Substitutions in a minibinder against Protease I

The target is Protease I, or possibly one domain of it: MTVRVAVLAADGTEEIELTSPVAVLRVAGAEVTIISLQKGEFQAVKGDIYPSNRITAERAVADSSPADYDALLLPGGVFSPDKLRMDPVAVDFIRDLATAGKPVATICHGSQSLIEAGVLQGRRGTSWPAIRTDLANAGATWVDEAVVIDGNLLFSRSPDDLDAFNPAIVKHFGLAG

The starting binder has 75 residues: RRRRRRSRRERRREEKLEFLIYAATFNAKLEYYDDDEDDDPESRLFRELYKETRGYSAEELREAFLELYEEYRAR

Folding the sequences together gives this model.
Amino acid sequence: MTVRVAVLAADGTEEIELTSPVAVLRVAGAEVTIISLQKGEFQAVKGDIYPSNRITAERAVADSSPADYDALLLPGGVFSPDKLRMDPVAVDFIRDLATAGKPVATICHGSQSLIEAGVLQGRRGTSWPAIRTDLANAGATWVDEAVVIDGNLLFSRSPDDLDAFNPAIVKHFGLAG
Amino acid sequence: RRRRRRSRRERRREEKLEFLIYAATFNAKLEYYDDDEDDDPESRLFRELYKETRGYSAEELREAFLELYEEYRAR
């Protein structure tokens, strides 16, 4: 059975935090759908503030059903999670996948969307260090490690963690066999 | 003998997956970072692969990475 992965991001996503794991998931055999607030192109960034390539979203989140996906990837970047967490449809999509117990992987600031979805109480996790206090206020225990897995939730901190993050999400999403 | 063939096939599949993950991760780093360490033979090889595979589909990338994997096994 082919694993169907939703990748949810918006303008301001850190490009490598989307493109690197997406490439890995695809060569590992996943069927990956890039979803954003609208269908079509959105702007990625490099180093949080420099526009880089544009990414094409195949679907708007408003046209997407959690039931159609087996796993969720939430890349970081400063602005992307900031925009996603203000959209109730995006937050509901994330919450539904997470509360259904489906694998969720996030990196850097991406866990801000999980804060908004209200799914971090009692969890161990990590993130970009600057939002450590935000995760703690949301009820999580913040751990400074390259990969933290708590049940269906998997967390990493930054692009420097991609060497650990990418093999971990392949396993976490059931693609390692 | 039958056990050894199946175990060898299983090990080879695991090795291929690990290499695909490694290659895809490394390829994305070359695209993202302005890497100025050009002297490493391994980095040169992956940099050449990256230039040749720009615009490849996921299946094309997988095939290219598996060809490189076979070269790695030969050393």

The site is mostly helical. It takes in the target's stretch from Glu14 to Gly29, a strand carrying Lys46, the region from Pro159 to Val170, and the tail ending at Gly177. The binder faces it with its first and third helices. Every structure and binding outcome here is a prediction, with no measured affinity behind it.

The first mutant is L17F, at a first-helix leucine that rests against the target's Ala28, Val170 and Ala176. The substitution is predicted to be advantageous and becomes the running best. Phenylalanine keeps the same three partners, and its broader ring probably covers this nonpolar patch more fully.

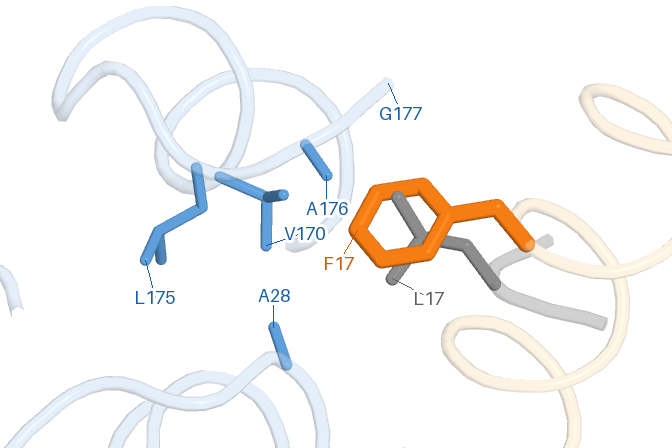
L17F beside target Ala28, Val170 and Ala176, with the old side chain gray, the new one orange and target residues blue. Dashes in these pictures mark polar contacts in a single prediction; only those that persist from model to model count as bonds in the text.

F17W/E52K/R73E enlarges that ring and reverses two binder charges that have no lasting target contact. The combination is predicted to be advantageous, and all three carry forward. Tryptophan adds the target's Leu175 and Gly177 to the patch. Extra burial could explain the gain, although the charge reversals, still away from the target, may contribute.

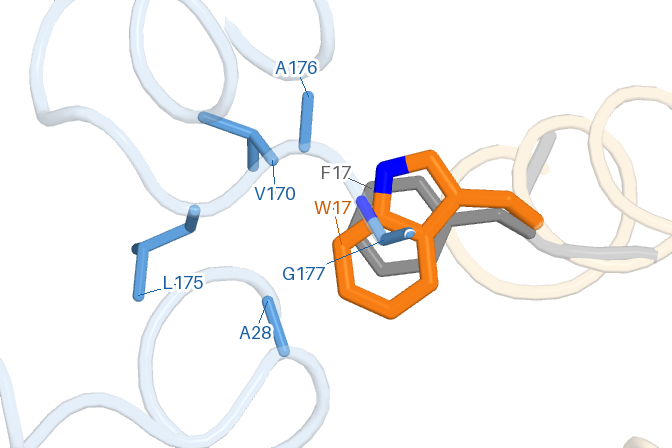
F17W with target Ala28, Val170, Leu175, Ala176 and Gly177.

Next comes I21M/L61Q/F65M. Binder Ile21 sits among the target's Val24, Asn166, Pro167 and Val170, while Phe65 leans on target Val27 and Leu61 grazes it. The prediction is severely damaging. Met21 trades target Asn166 for Ala28, Met65 only brushes Val27, and binder Tyr32 loses a backbone hydrogen bond to target Lys46. More flexible or polar side chains may weaken the hydrophobic face, but the three effects cannot be separated.

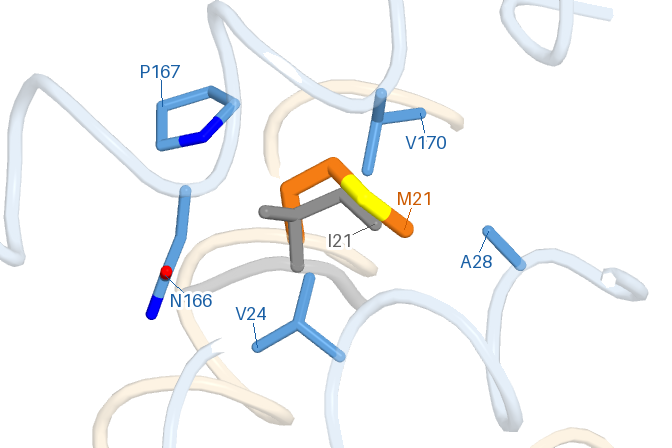
I21M among target Val24, Ala28, Asn166, Pro167 and Val170.

I21M/R62E pairs the same methionine with a change at binder Arg62, which hydrogen-bonds to the backbone of target Val27. This too is predicted to be highly damaging, and no reliable binding arrangement emerges. Glutamate cannot donate a hydrogen bond to a backbone carbonyl, though methionine, shared with the previous mutant, is also suspect.

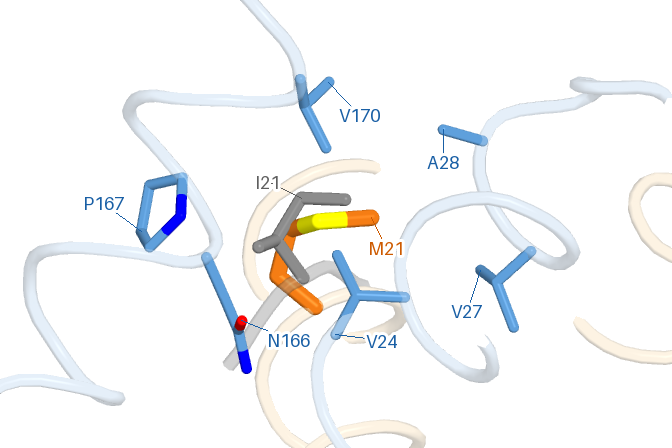
I21M with target Val24, Val27, Ala28, Asn166, Pro167 and Val170.

W17F/A23G/D36V restores phenylalanine where tryptophan spans the patch from target Ala28 to the tail, and alters two binder residues without steady target contacts. Predicted to be advantageous, it takes over as the running best. Phe17 keeps all of tryptophan's partners except Gly177, and the other two positions stay out of the interface. The contacts do not explain the gain or establish which ring is preferable.

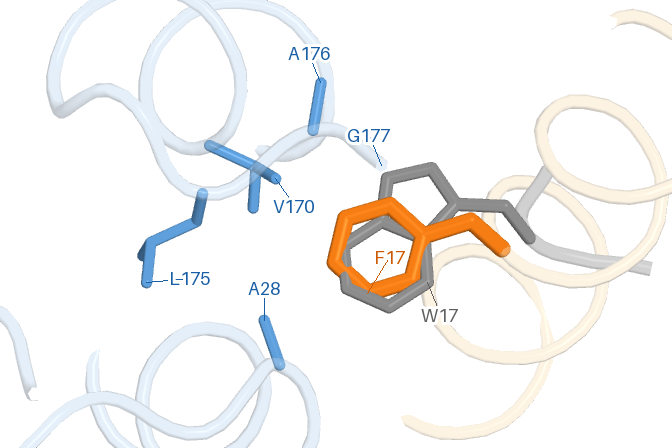
W17F against target Ala28, Val170, Leu175, Ala176 and Gly177.

In R13M/F17R/R62L, the binder gives up an arginine with no regular partner, the ring on the nonpolar patch, and the arginine that touches and hydrogen-bonds to target Val27. The result is predicted to be very damaging, leaving the binder's placement uncertain. Arg17 would bring a charge onto a greasy surface, and the Leu62 side chain cannot hydrogen-bond; either could be responsible.

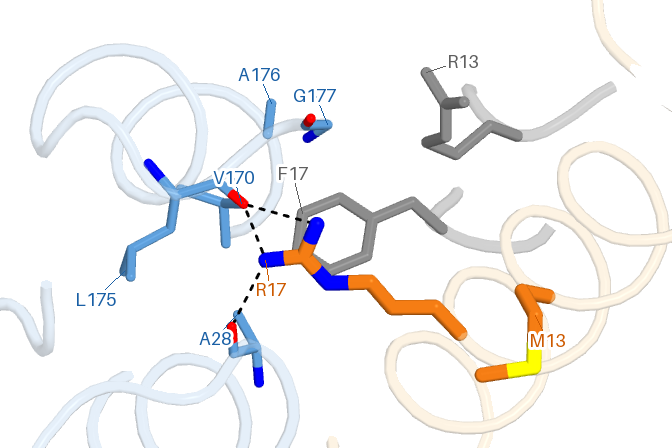
F17R and R13M near target Ala28, Val170 and Leu175 to Gly177.

A24L/Y32H changes a binder alanine lying against target Val24 and Val27, and a tyrosine that touches target Glu15, Ile16 and Lys46 and hydrogen-bonds to Glu14. The pair is predicted to be damaging. His32 holds on to Ile16 and Lys46 but loses both glutamates. Leu24 keeps its partners, yet the binder's Phe17 leaves target Leu175 and its Phe65 leaves Val27, while new contacts form elsewhere. Perhaps the leucine shifts the helix, or the shorter ring reaches too little.

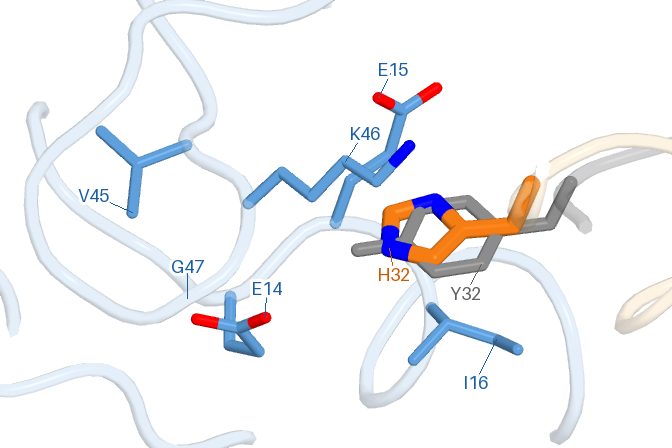
Y32H with target Glu14, Glu15, Ile16 and Lys46.

F17I/I21W/K29R alters the binder's two hydrophobic residues around target Val170, along with the lysine that forms a salt bridge to target Asp163. The mutant is predicted to be strongly damaging and has no dependable docked position. Arginine preserves the charge, so the likelier trouble is a tryptophan crowding position 21 or the lost ring at 17.

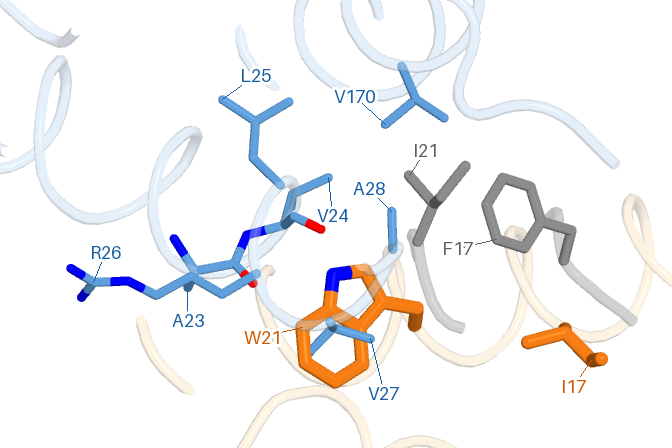
I21W and F17I, overlaid on the earlier design's pose, near target Val24, Val27, Ala28 and Val170.

L20A/N27Y replaces a binder leucine that skims target Val27 and an asparagine with no persistent contact. Together they are predicted to be advantageous, and both are kept. Neither new residue gains a partner, but binder Ala58 now meets target Val27. Trimming the leucine might let the third helix settle closer, although the tyrosine could act indirectly.

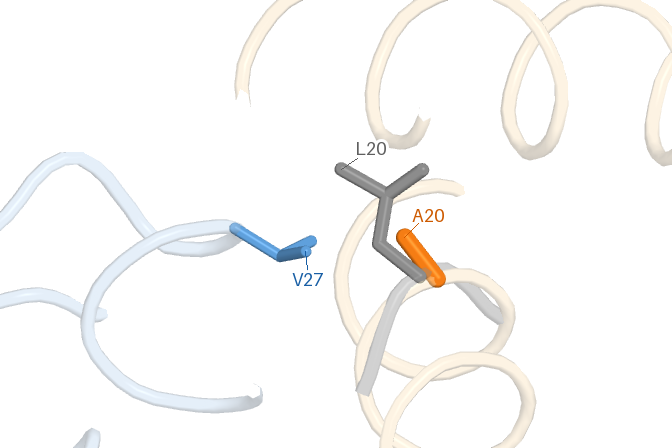
L20A next to target Val27.

A24E/Y32L returns to the binder alanine on target Val24 and Val27 and the tyrosine on target Glu15, Ile16 and Lys46. Here the prediction is severely damaging, with no trustworthy model of the complex. A carboxylate against two valines would be costly to bury, and leucine lacks tyrosine's reach and flat face.

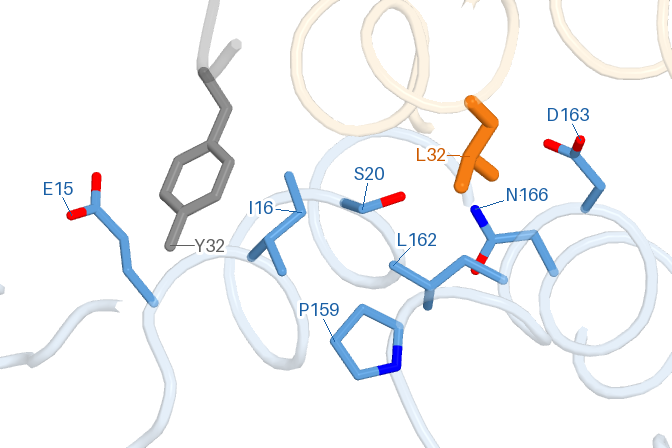
Y32L, superposed on the earlier design's pose, with target residues including Glu15, Ile16 and Ser20.

A24V/K29N/L61Y involves that same alanine, the binder's salt bridge to target Asp163, and the leucine at the edge of target Val27. The set is predicted to be highly damaging, and the binder cannot be placed with confidence. Asparagine removes the charge pairing, while valine and tyrosine add bulk where there may be little room.

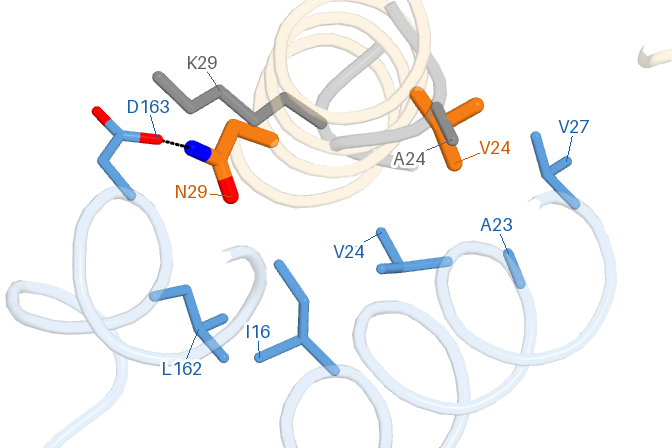
A24V and K29N with target Ala23, Val24, Val27, Leu162 and Asp163.

I21V/L61I/R62K makes three chemically conservative substitutions. Binder Ile21 now touches target Val24, Ala28, Pro167 and Val170, while Leu61 and Arg62 lie at Val27. The trio is predicted to be very damaging. Val21 picks up target Asn166 but loses Ala28 and Val170, and binder positions 58, 61 and 62 all come away from Val27. Exact side-chain length and shape seem to matter, beyond hydrophobicity or charge.

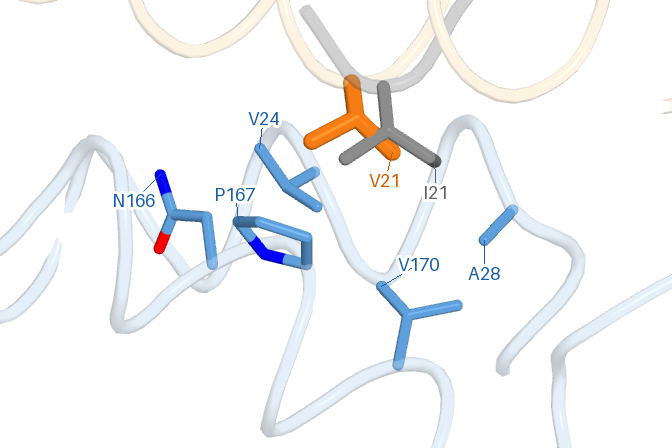
I21V amid target Val24, Ala28, Asn166, Pro167 and Val170.

L61K changes only the binder leucine that glances off target Val27. On its own, it is predicted to be strongly damaging. Lysine finds no steady partner, and the binder's Phe17, Ala24 and Ala58 lose target Leu175, Val27 and Arg26 respectively, though binder Tyr32 gains hydrogen bonds. So large an effect from so light a contact suggests that Leu61 helps hold the binder's helices in position.

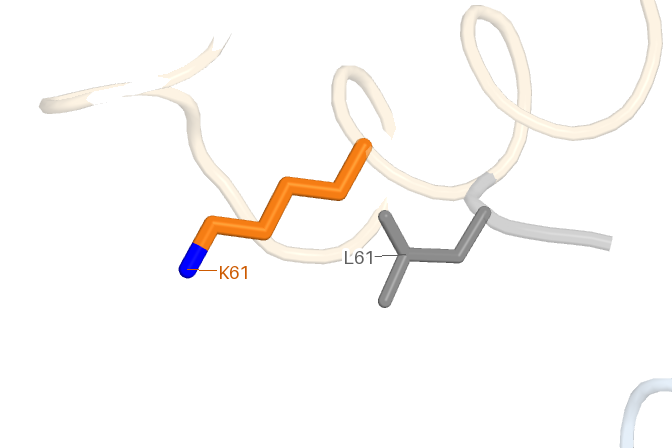
L61K, with the old binder laid onto the new pose and no target residue near enough to draw.

In T25V/A28D/F65D, binder Thr25 touches target Asp163 and hydrogen-bonds to Asn166, binder Ala28 lies against target Ser20, and binder Phe65 contacts target Val27. The combination is predicted to be severely damaging, and no convincing complex forms in the model. Valine lacks threonine's hydroxyl, and the aspartates put charges where nonpolar side chains sat; any of these might suffice.

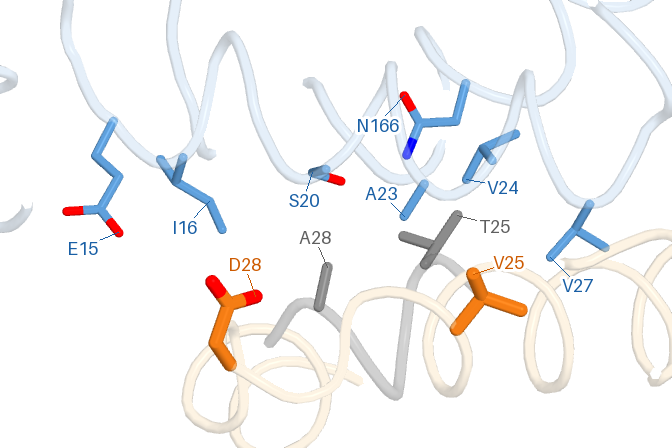
T25V and A28D, placed on the earlier design's pose, near target Ser20, Val24 and Asn166.

Y22K/E31D/E70D changes three binder residues that have no stable target contact in the running best. They are predicted to be advantageous and are carried forward. None gains a partner, although binder Phe17 extends to target Gly177 and binder Phe65 drops away from Val27. An indirect effect on the fold or surface charge is possible, but the contacts give no clear reason.

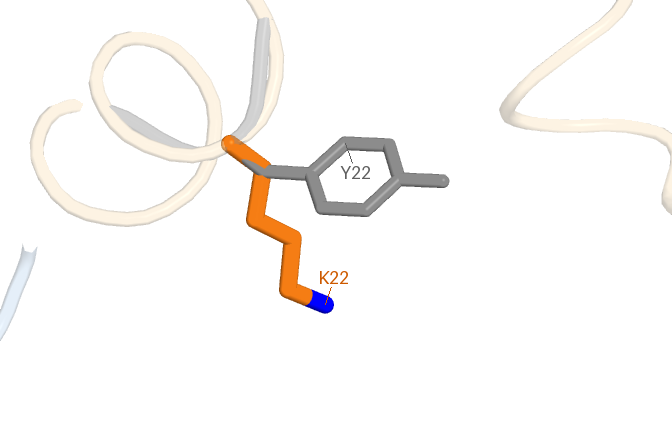
Y22K, with no target residue close enough to be shown.

F17A/Y33W/A58D takes on the binder's ring on the nonpolar patch, a loop tyrosine brushing target Ile16, Lys46 and Pro159, and the alanine against target Arg26 and Val27. The outcome is predicted to be very damaging, with the binding geometry left unresolved. Ala17 would leave most of the patch uncovered, and Asp58, despite the nearby arginine, may fit poorly beside the valine.

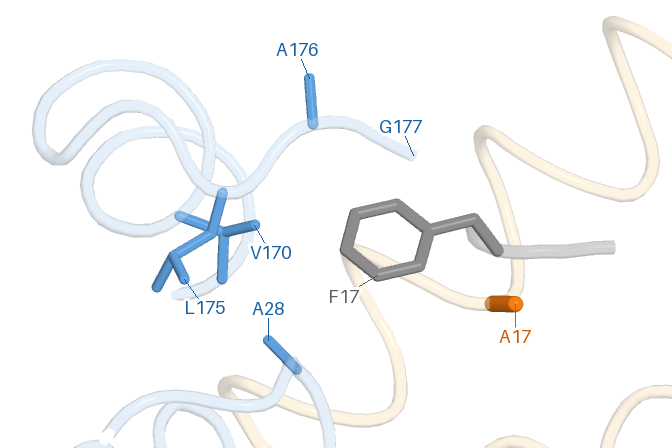
F17A, overlaid on the earlier design's pose, with target Ala28, Val170 and Leu175 to Gly177.

F17I/Y32Q/Y33L removes three binder rings: the phenylalanine on the patch, the tyrosine against target Glu15, Ile16 and Lys46, and its lightly engaged neighbor. This is predicted to be damaging. Gln32 stays on Glu15 and Ile16 and hydrogen-bonds to the target backbone, and Leu33 remains peripheral, but Ile17 makes no lasting contact. Losing that patch is a plausible cause, though it is not tested alone.

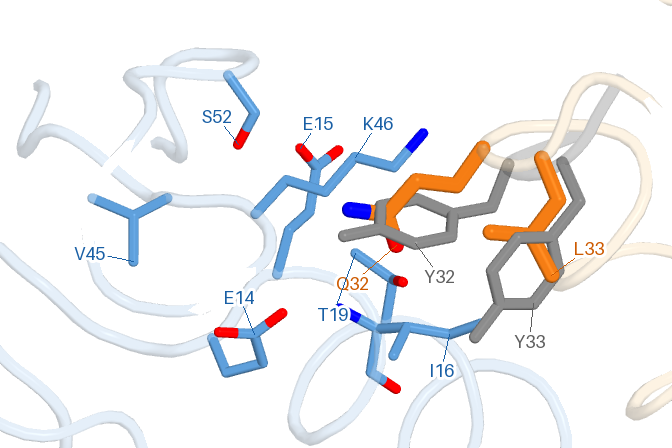
Y32Q and Y33L beside target Glu14, Glu15, Ile16 and Lys46.

The best design overall is the one reached with Y22K/E31D/E70D. It differs from the start by L17F/L20A/Y22K/A23G/N27Y/E31D/D36V/E52K/E70D/R73E and is predicted to be far more advantageous, with a confidently modelled interface that also has binder Arg13 hydrogen-bonding to the backbone of target Gly177.

Its sequence is: RRRRRRSRRERRREEKFEFAIKGATFYAKLDYYDDVEDDDPESRLFRELYKKTRGYSAEELREAFLELYDEYEAR

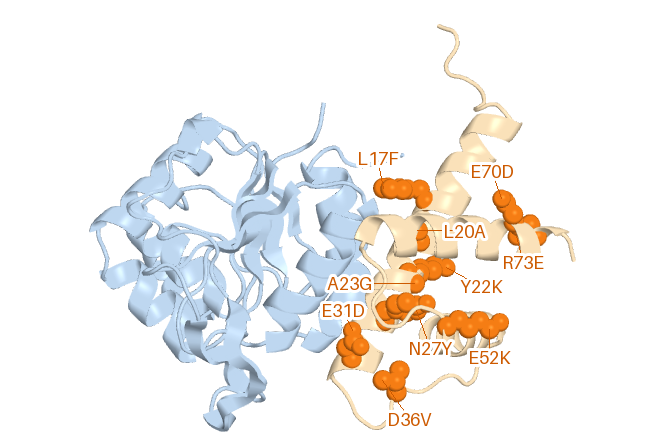
The final complex, with the target pale blue, the binder pale orange and side chains that differ from the start as orange spheres.

For this target, the predictions favor a hydrophobic stripe along the binder's first helix, flanked by polar contacts. Binder position 17 calls for an aromatic ring on the patch formed by target Ala28, Val170 and the tail. Position 21 suits isoleucine, between target Val24, Pro167 and Val170, and small alanines suit binder positions 24, 28 and 58. The favored designs keep binder Thr25 for target Asn166, Lys29 for target Asp163, and Tyr32 against target Ile16 and Lys46. On the third helix, they keep Arg62 for the target backbone at Val27 and Ala28, and Leu61, probably as structural support.

The predictions argue against charge on the nonpolar contacts, extra bulk at the close-fitting alanines, loss of the rings at binder positions 17 and 32, and even conservative swaps around target Val24 and Val27. Only L17F and L61K are tested singly, so the other preferences are inferred from combinations.